The target is a DUF952 domain-containing protein from candidate phyla bacteria.

Target sequence: MRTIIVTTTTDTWATAQKIGEYTQSTVDLRLEEVGFIHCTKPDQTVAMLNRRLKNRDDLLLLLVDVDKVVPEVKFEATQSGTPGLFPHIYGPLNVDAVYGTILPTKDSSGNFVASTVLSNL

Starting binder: EARLDGDPRDPAFRARLERLVARVAPDDPELAAALRRRFRWYLRQGFKRREYESMRRFFRRHGIVLPEPD

A model of the two together, with the target as the first chain:
């Protein structure tokens, strides 16, 4: 099983489960505004959280099984110049591709840290 | 179960869809918005068959039967 991570909020995920699909791209932008859902590989996730979302305390990480995602998934370079290829989901994310969630935690300095689960994906 | 007939490419179809969504989800504005956004997503994808089939499954989940693709 190959896992990719969608970073969202607890409220957004609750709504997606009720509706049956997830249509946010980032925590602040919708799929239709961006054209795809921004994701990270497991090993890209903590760096992204600390770079872009360090001031948030409402985040939830979705564990997504790539093989169950209905829309096309492409691994592409970012426009921001961040090194590496990042997963992008080109359509609404079916909620049955999400097999788990992680509540990200911060250390005493306020930096997000990898959980054991995230480190072993 | 609510049905909608006709050609999704026809502007009249969009008008009927809007009225149907209002009748199906009168007390669920989040669902109504999601159904409307999903149709807009389909339009922005240029009437692709794969997107239409995906939208048909989503609408059926919520009690709306869209027409079979031609």
């Amino acid at each position: 099983m190959r896992t990719i991570i969608v970073t969202t909020t607890t409220d957004t995920w609750a709504t997606a489960q009720k509706i049956g699909e997830y249509t946010q791209s980032t925590v602040d932008l919708r799929l239709e505004e961006v054209g795809f859902i921004h994701c990270t590989k497991p090993d890209q996730t903590v760096a992204m959280l600390n770079r872009r979302l360090k001031n948030r305390d409402d985040l939830l990480l979705l564990l997504v099984d790539v093989d169950k995602v209905v829309p096309e998934v492409k691994f592409e370079a970012t426009q921001s110049g961040t090194p590496g290829l990042f997963p992008h989901i080109y359509g609404p994310l079916n909620v049955d591709a999400v097999y788990g969630t992680i509540l990200p935690t911060k250390d005493s300095s306020g930096n997000f840290v990898a959980s054991t689960v995230l480190s072993n994906l | 179960e609510a049905r909608l007939d006709g050609d999704p490419r026809d502007p009249a179809f969009r008008a009927r869809l809007e009225r149907l969504v209002a009748r199906v989800a009168p007390d669920d504005p989040e669902l109504a918005a999601a159904l409307r956004r999903r149709f807009r997503w389909y339009l922005r994808q240029g009437f692709k068959r794969r997107e239409y089939e995906s939208m048909r499954r989503f609408f059926r989940r919520h009690g709306i039967v869209l027409p079979e693709p031609d």

Every structure and every effect on binding described here comes from computation, not from measurement.

The first trial replaces the binder's Phe58 with glycine (Phe58→Gly) and is predicted to weaken binding. In the starting design, which serves as the reference, this helix 3 ring lies against the target's Ile19 and Glu21. The variant cannot be placed reliably on the target. Glycine probably costs both nonpolar contact and helix stability.

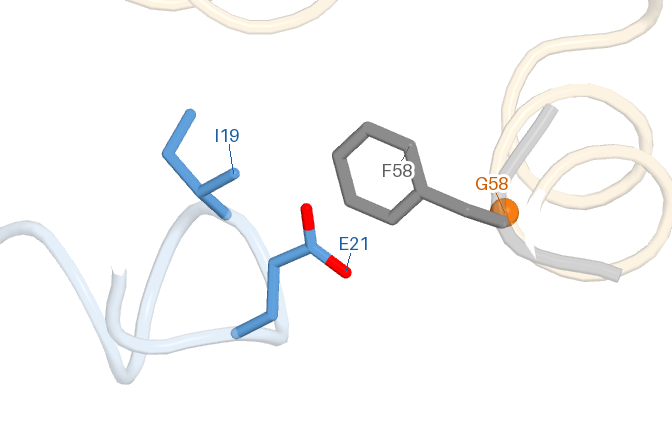
Phe58→Gly overlaid on the earlier pose, with the old side chain in gray, the replacement in orange and target residues Ile19 and Glu21 in blue. Only one of the repeated predictions is pictured each time, with dashes for its possible hydrogen bonds; the text follows the consensus of the predictions, so the two can differ.

With Ala34→Asp, predicted affinity falls sharply. Ala34, in helix 2, rests on the target's Ile19, and no dependable binding mode emerges with aspartate. A charge pressed against a hydrocarbon side chain would give up water and gain no partner.

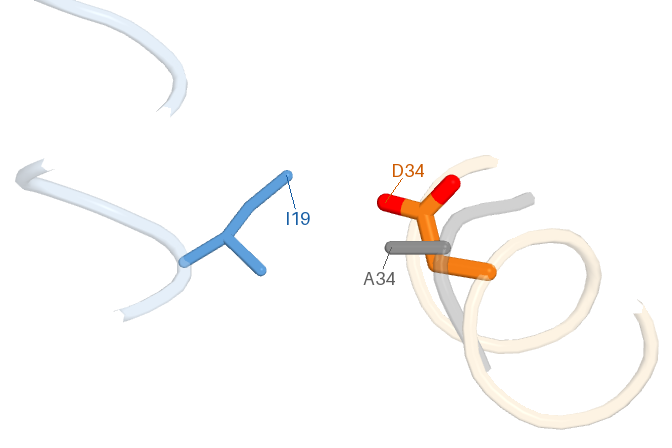
Ala34→Asp beside target Ile19.

Arg44→Trp/Glu51→Ser is predicted to be strongly deleterious. Arg44 in helix 2 contacts the target's Glu32, while Glu51 in helix 3 only grazes its Tyr90. The variant's placement is uncertain. Losing a positive charge near Glu32 may matter, but the two replacements cannot be separated.

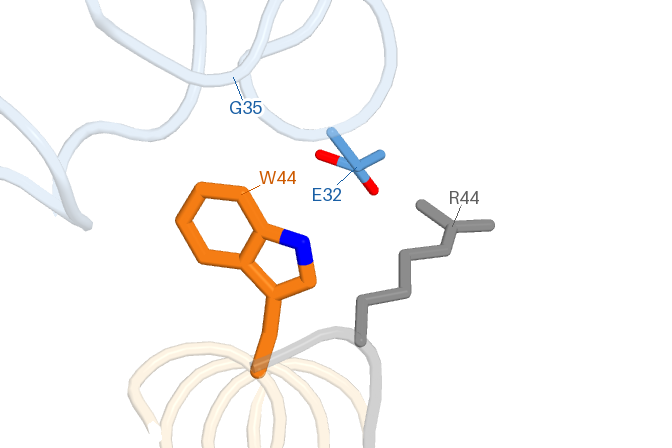
Arg44→Trp with target Glu32 and Gly35.

Arg50→Ile is predicted to impair binding severely. The helix 3 arginine hydrogen-bonds to the backbone of the target's Val70. Isoleucine's side chain cannot do that, but with no reliable model of the complex, its branched, nonpolar shape could equally be the problem.

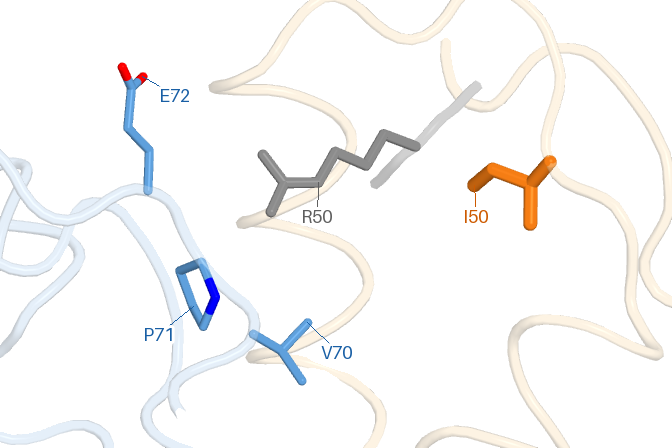
Arg50→Ile overlaid on the earlier pose, with target Val70, Pro71 and Glu72.

Asp28→Tyr/Trp41→Asn brings a large fall in predicted affinity. Asp28, in a binder loop, forms a salt bridge with the target's Lys18, and Trp41 in helix 2 spreads over the target's Leu31, Gly35, Tyr90, Gly91 and Pro92. The variant finds no convincing position. Asparagine is presumably too small and polar to cover that patch, though the lost charge may contribute too.

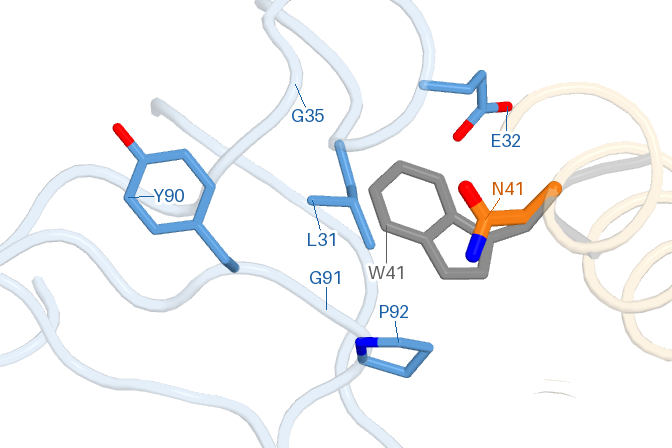
Trp41→Asn overlaid on the earlier pose, with target Leu31, Glu32, Gly35, Tyr90, Gly91 and Pro92.

Ser54→Ala is predicted to strengthen binding and becomes the reference. The serine, in helix 3, has no consistent contact with the target, whereas alanine brushes its Val70. The binder's Arg61 also gains a hydrogen bond to the backbone of target Gln17. Alanine's preference for helices may help by steadying this part of the binder.

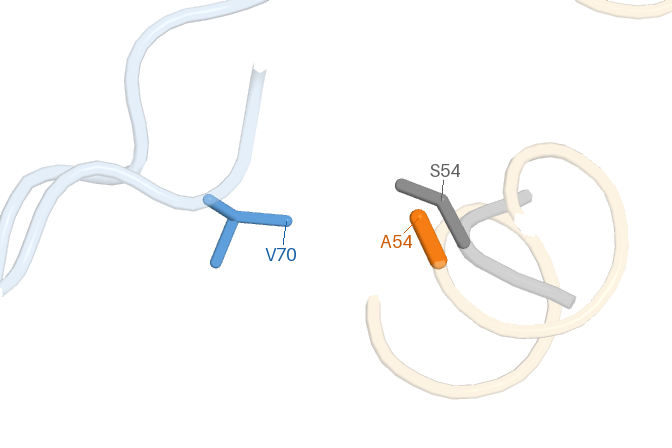
Ser54→Ala near target Val70.

For Arg38→His/Phe58→Lys, predicted binding weakens greatly. Arg38 in helix 2 lies against the target's Glu21 and Pro92 and forms a salt bridge with Glu21. Histidine is shorter and mostly uncharged, while lysine puts a charge where Phe58 meets target Ile19. Either could explain why the complex is no longer well defined.

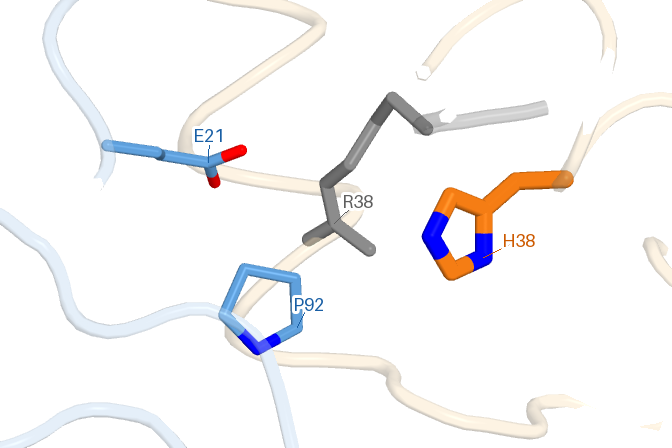
Arg38→His overlaid on the earlier pose, with target Glu21 and Pro92.

Phe58→Pro is predicted to be deleterious. Proline keeps the contact with the target's Glu21 but not with Ile19, which also loses its contact with the binder's Leu31 and its backbone hydrogen bond from Arg61. New interactions, Trp41 with target Glu32 and His62 with the backbone of target Lys18, apparently do not compensate. Like glycine, proline suits a helix poorly and offers little to cover Ile19.

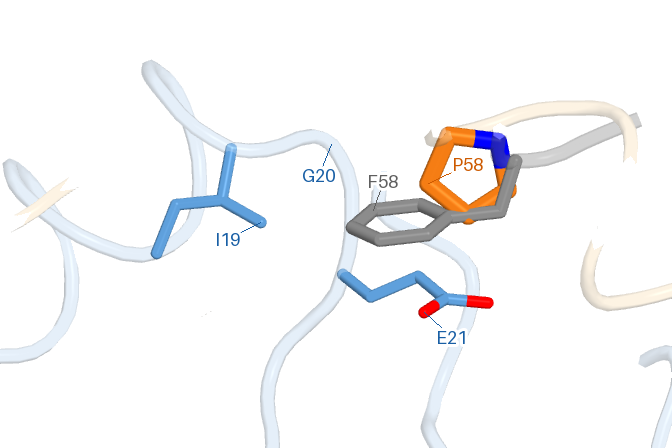
Phe58→Pro with target Ile19, Gly20 and Glu21.

Arg50→Tyr is predicted to be neutral, and the reference keeps arginine. The hydrogen bond to the target's Val70 disappears, and tyrosine makes no lasting contact in its place. That bond therefore looks dispensable, so its loss is unlikely to explain the isoleucine result.

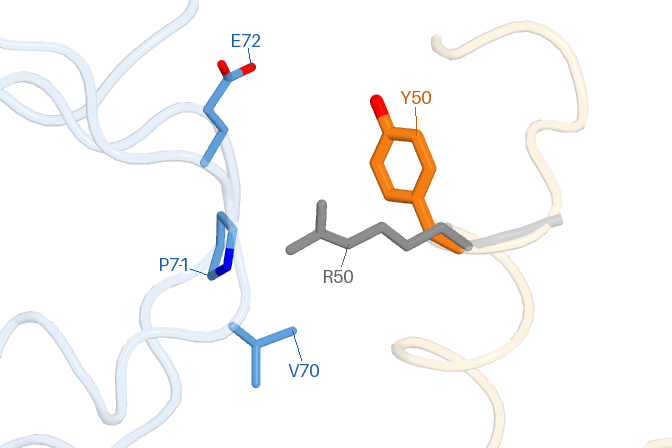
Arg50→Tyr with target Val70, Pro71 and Glu72.

Arg38→Met/His62→Thr is predicted to weaken binding drastically. Methionine cannot form Arg38's salt bridge with the target's Glu21. Threonine may be too short to stand in for His62 of helix 3, which both touches target Ile19 and hydrogen-bonds to its backbone. The variant has no trustworthy docked structure, and the share of each replacement is unknown.

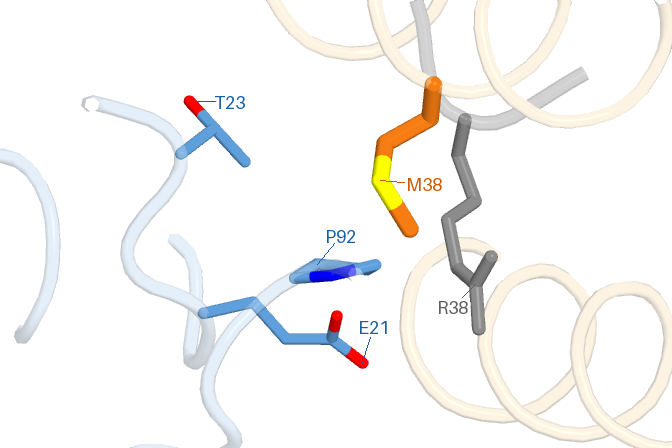
Arg38→Met with target Glu21, Thr23 and Pro92.

Predicted affinity falls with Glu30→Arg/Arg57→His. Position 30, in helix 2, keeps its hydrogen bond to the target's Thr15, while position 57, in helix 3, loses a faint contact with target Val70. The binder's Arg37 gains contact with target Glu32, but its Leu31 leaves target Ile19. That loss, or a new positive charge near the target's Lys18, could be responsible.

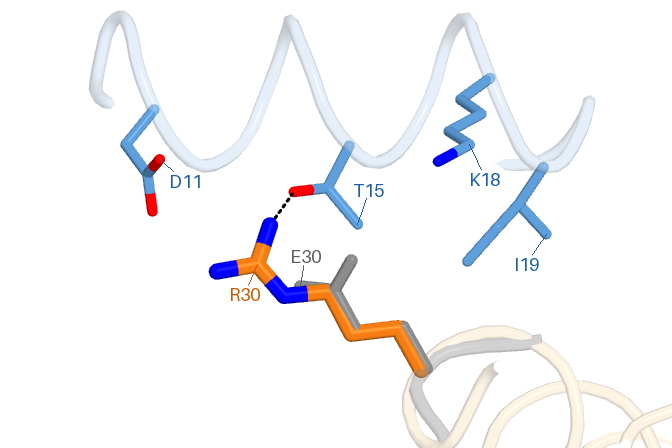
Glu30→Arg with target Asp11, Thr15, Lys18 and Ile19.

Arg37→Asp/Arg38→Tyr is predicted to impair binding heavily. In the reference, Arg37 of helix 2 only skims the target's Thr23 and Glu32, while Arg38 pairs with Glu21. The variant's position on the target is unresolved. Removing two positive charges and adding a negative one plausibly clashes with a surface bearing two glutamates.

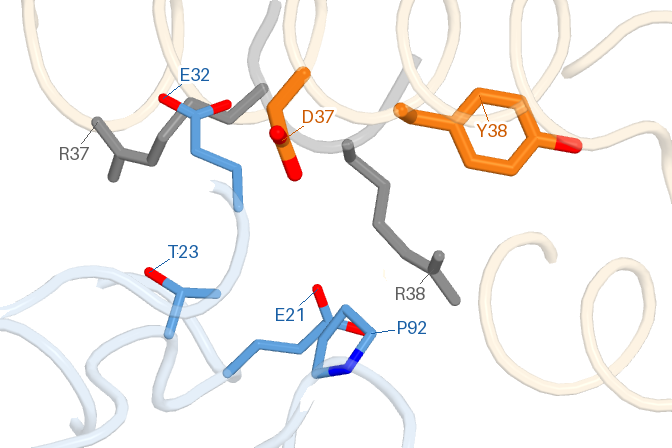
Arg37→Asp/Arg38→Tyr overlaid on the earlier pose, with target Glu21, Thr23, Glu32 and Pro92.

Arg37→Trp is predicted to improve binding greatly and is carried forward. Where arginine makes only glancing contacts, tryptophan settles against the target's Thr23, Leu31, Glu32 and Pro92, and hydrogen-bonds to Glu32. Its broad, rigid ring seems to suit this mixed surface, covering nonpolar atoms while still offering a hydrogen-bond donor. Positive charge is evidently not required here.

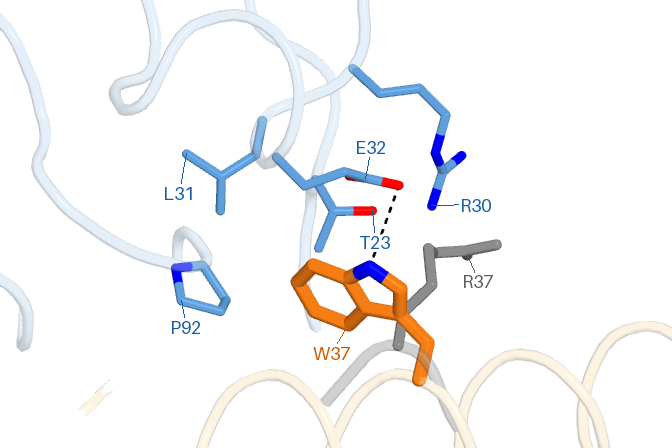
Arg37→Trp with target Thr23, Arg30, Leu31, Glu32 and Pro92.

Predicted affinity rises with Glu30→Thr/Phe58→Leu, and both enter the reference. Leucine keeps the phenylalanine's contacts with the target's Ile19 and Glu21 and adds Gly20. Threonine gives up Glu30's salt bridge with target Lys18 and its close contact with Thr15, merely brushing Thr15 and Ile19. Contacts also lapse between binder Leu31 and target Ile19, and between Trp37 and target Leu31. A closer fit of leucine may outweigh these losses, but neither replacement is tested alone.

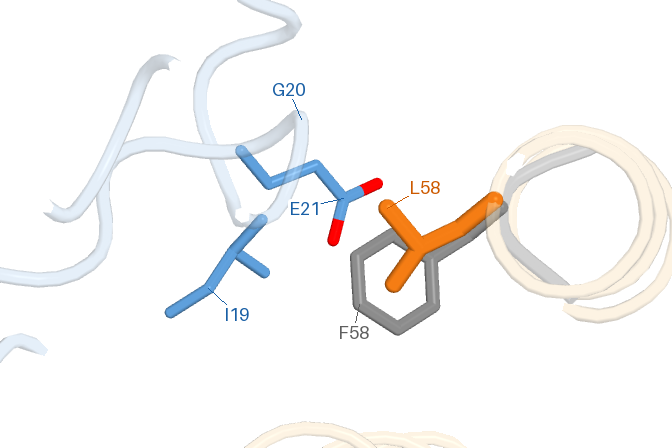
Phe58→Leu with target Ile19, Gly20 and Glu21.

Arg38→Lys is predicted to weaken binding. Lysine preserves the salt bridge and contact with the target's Glu21 but no longer lies on Pro92, although Trp37 regains target Leu31. Charge alone thus seems insufficient: arginine's longer side chain and flat guanidinium group probably let it serve both Glu21 and Pro92.

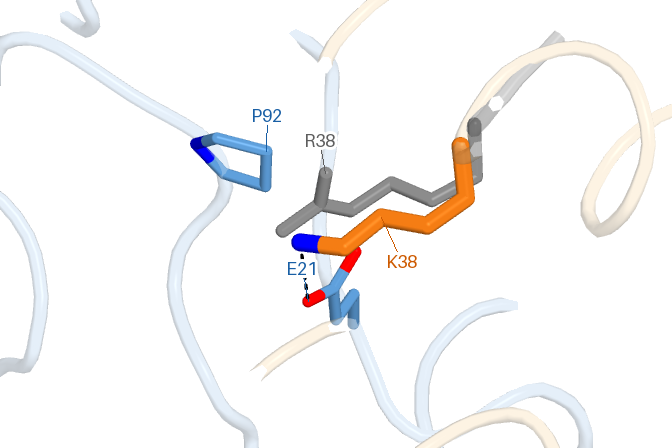
Arg38→Lys with target Glu21 and Pro92.

Arg50→Lys leaves predicted affinity essentially unchanged and is not kept. Lysine only grazes the target's Val70, without the backbone hydrogen bond. As with tyrosine, that bond appears to matter little, and the contacts leave isoleucine's large penalty unexplained.

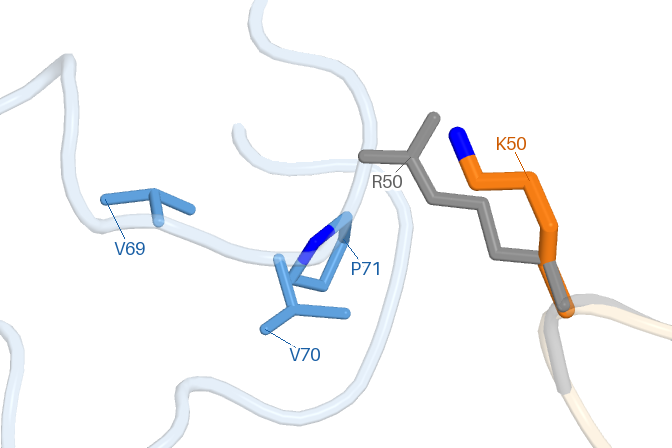
Arg50→Lys with target Val69, Val70 and Pro71.

Trp41→Phe/Arg61→Ile is predicted to be deleterious. The smaller ring retains the target's Leu31 and Pro92 but loses Glu32 and Gly91. In helix 3, isoleucine drops Arg61's hydrogen bond to the backbone of target Gln17 and hardly reaches Gly20. A new salt bridge from Arg44 to target Glu32 does not appear to make up for this, and either replacement could account for the decline.

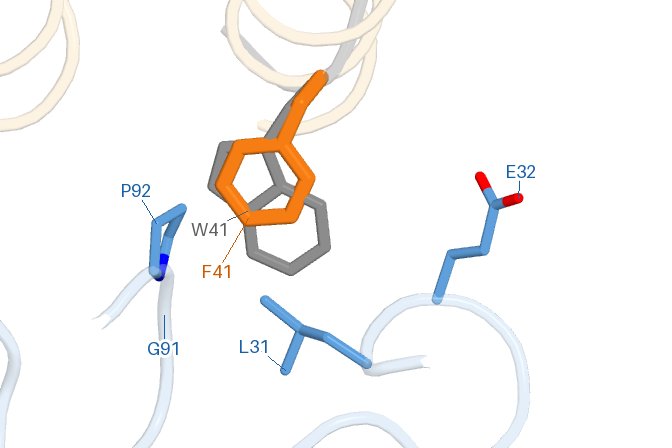
Trp41→Phe with target Leu31, Glu32, Gly91 and Pro92.

The best design overall carries Glu30→Thr/Arg37→Trp/Ser54→Ala/Phe58→Leu. It has a confidently modelled interface and is predicted to bind far more strongly than the starting binder.

Final binder: EARLDGDPRDPAFRARLERLVARVAPDDPTLAAALRWRFRWYLRQGFKRREYEAMRRLFRRHGIVLPEPD

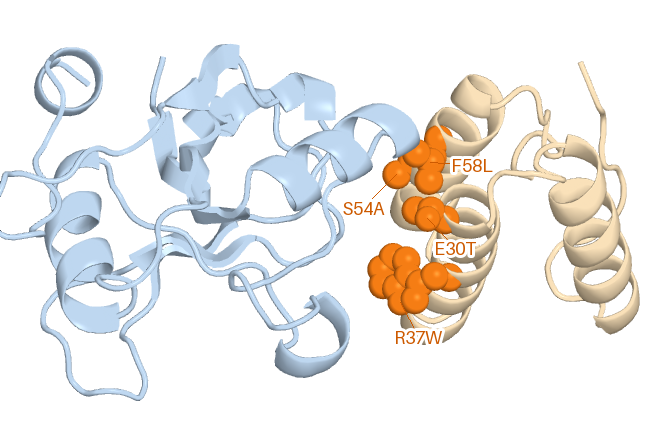
The final complex, with the target in pale blue, the binder in pale orange and the side chains that differ from the start as orange spheres.

The predictions favor a binder that covers two neighboring patches on this target. Around the target's Leu31, Glu32 and Pro92, they favor large aromatic side chains on helix 2: tryptophan at 37, the clearest single gain, and probably tryptophan at 41, which was only changed alongside other residues. Arginine at 38 links the two patches by pairing with target Glu21 while lying on Pro92.

Around the target's Ile19, Gly20 and Glu21, they favor alanine at 34 and a sizeable nonpolar residue such as leucine at 58. Arg61 and His62 add hydrogen bonds to the target backbone, though their individual worth is untested. Near target Val70, alanine is preferred to serine at 54, and position 50 accepts arginine, lysine or tyrosine.

The predictions argue against aspartate at 34, glycine or proline at 58, isoleucine at 50, and giving up arginine at 38, even for another positive charge.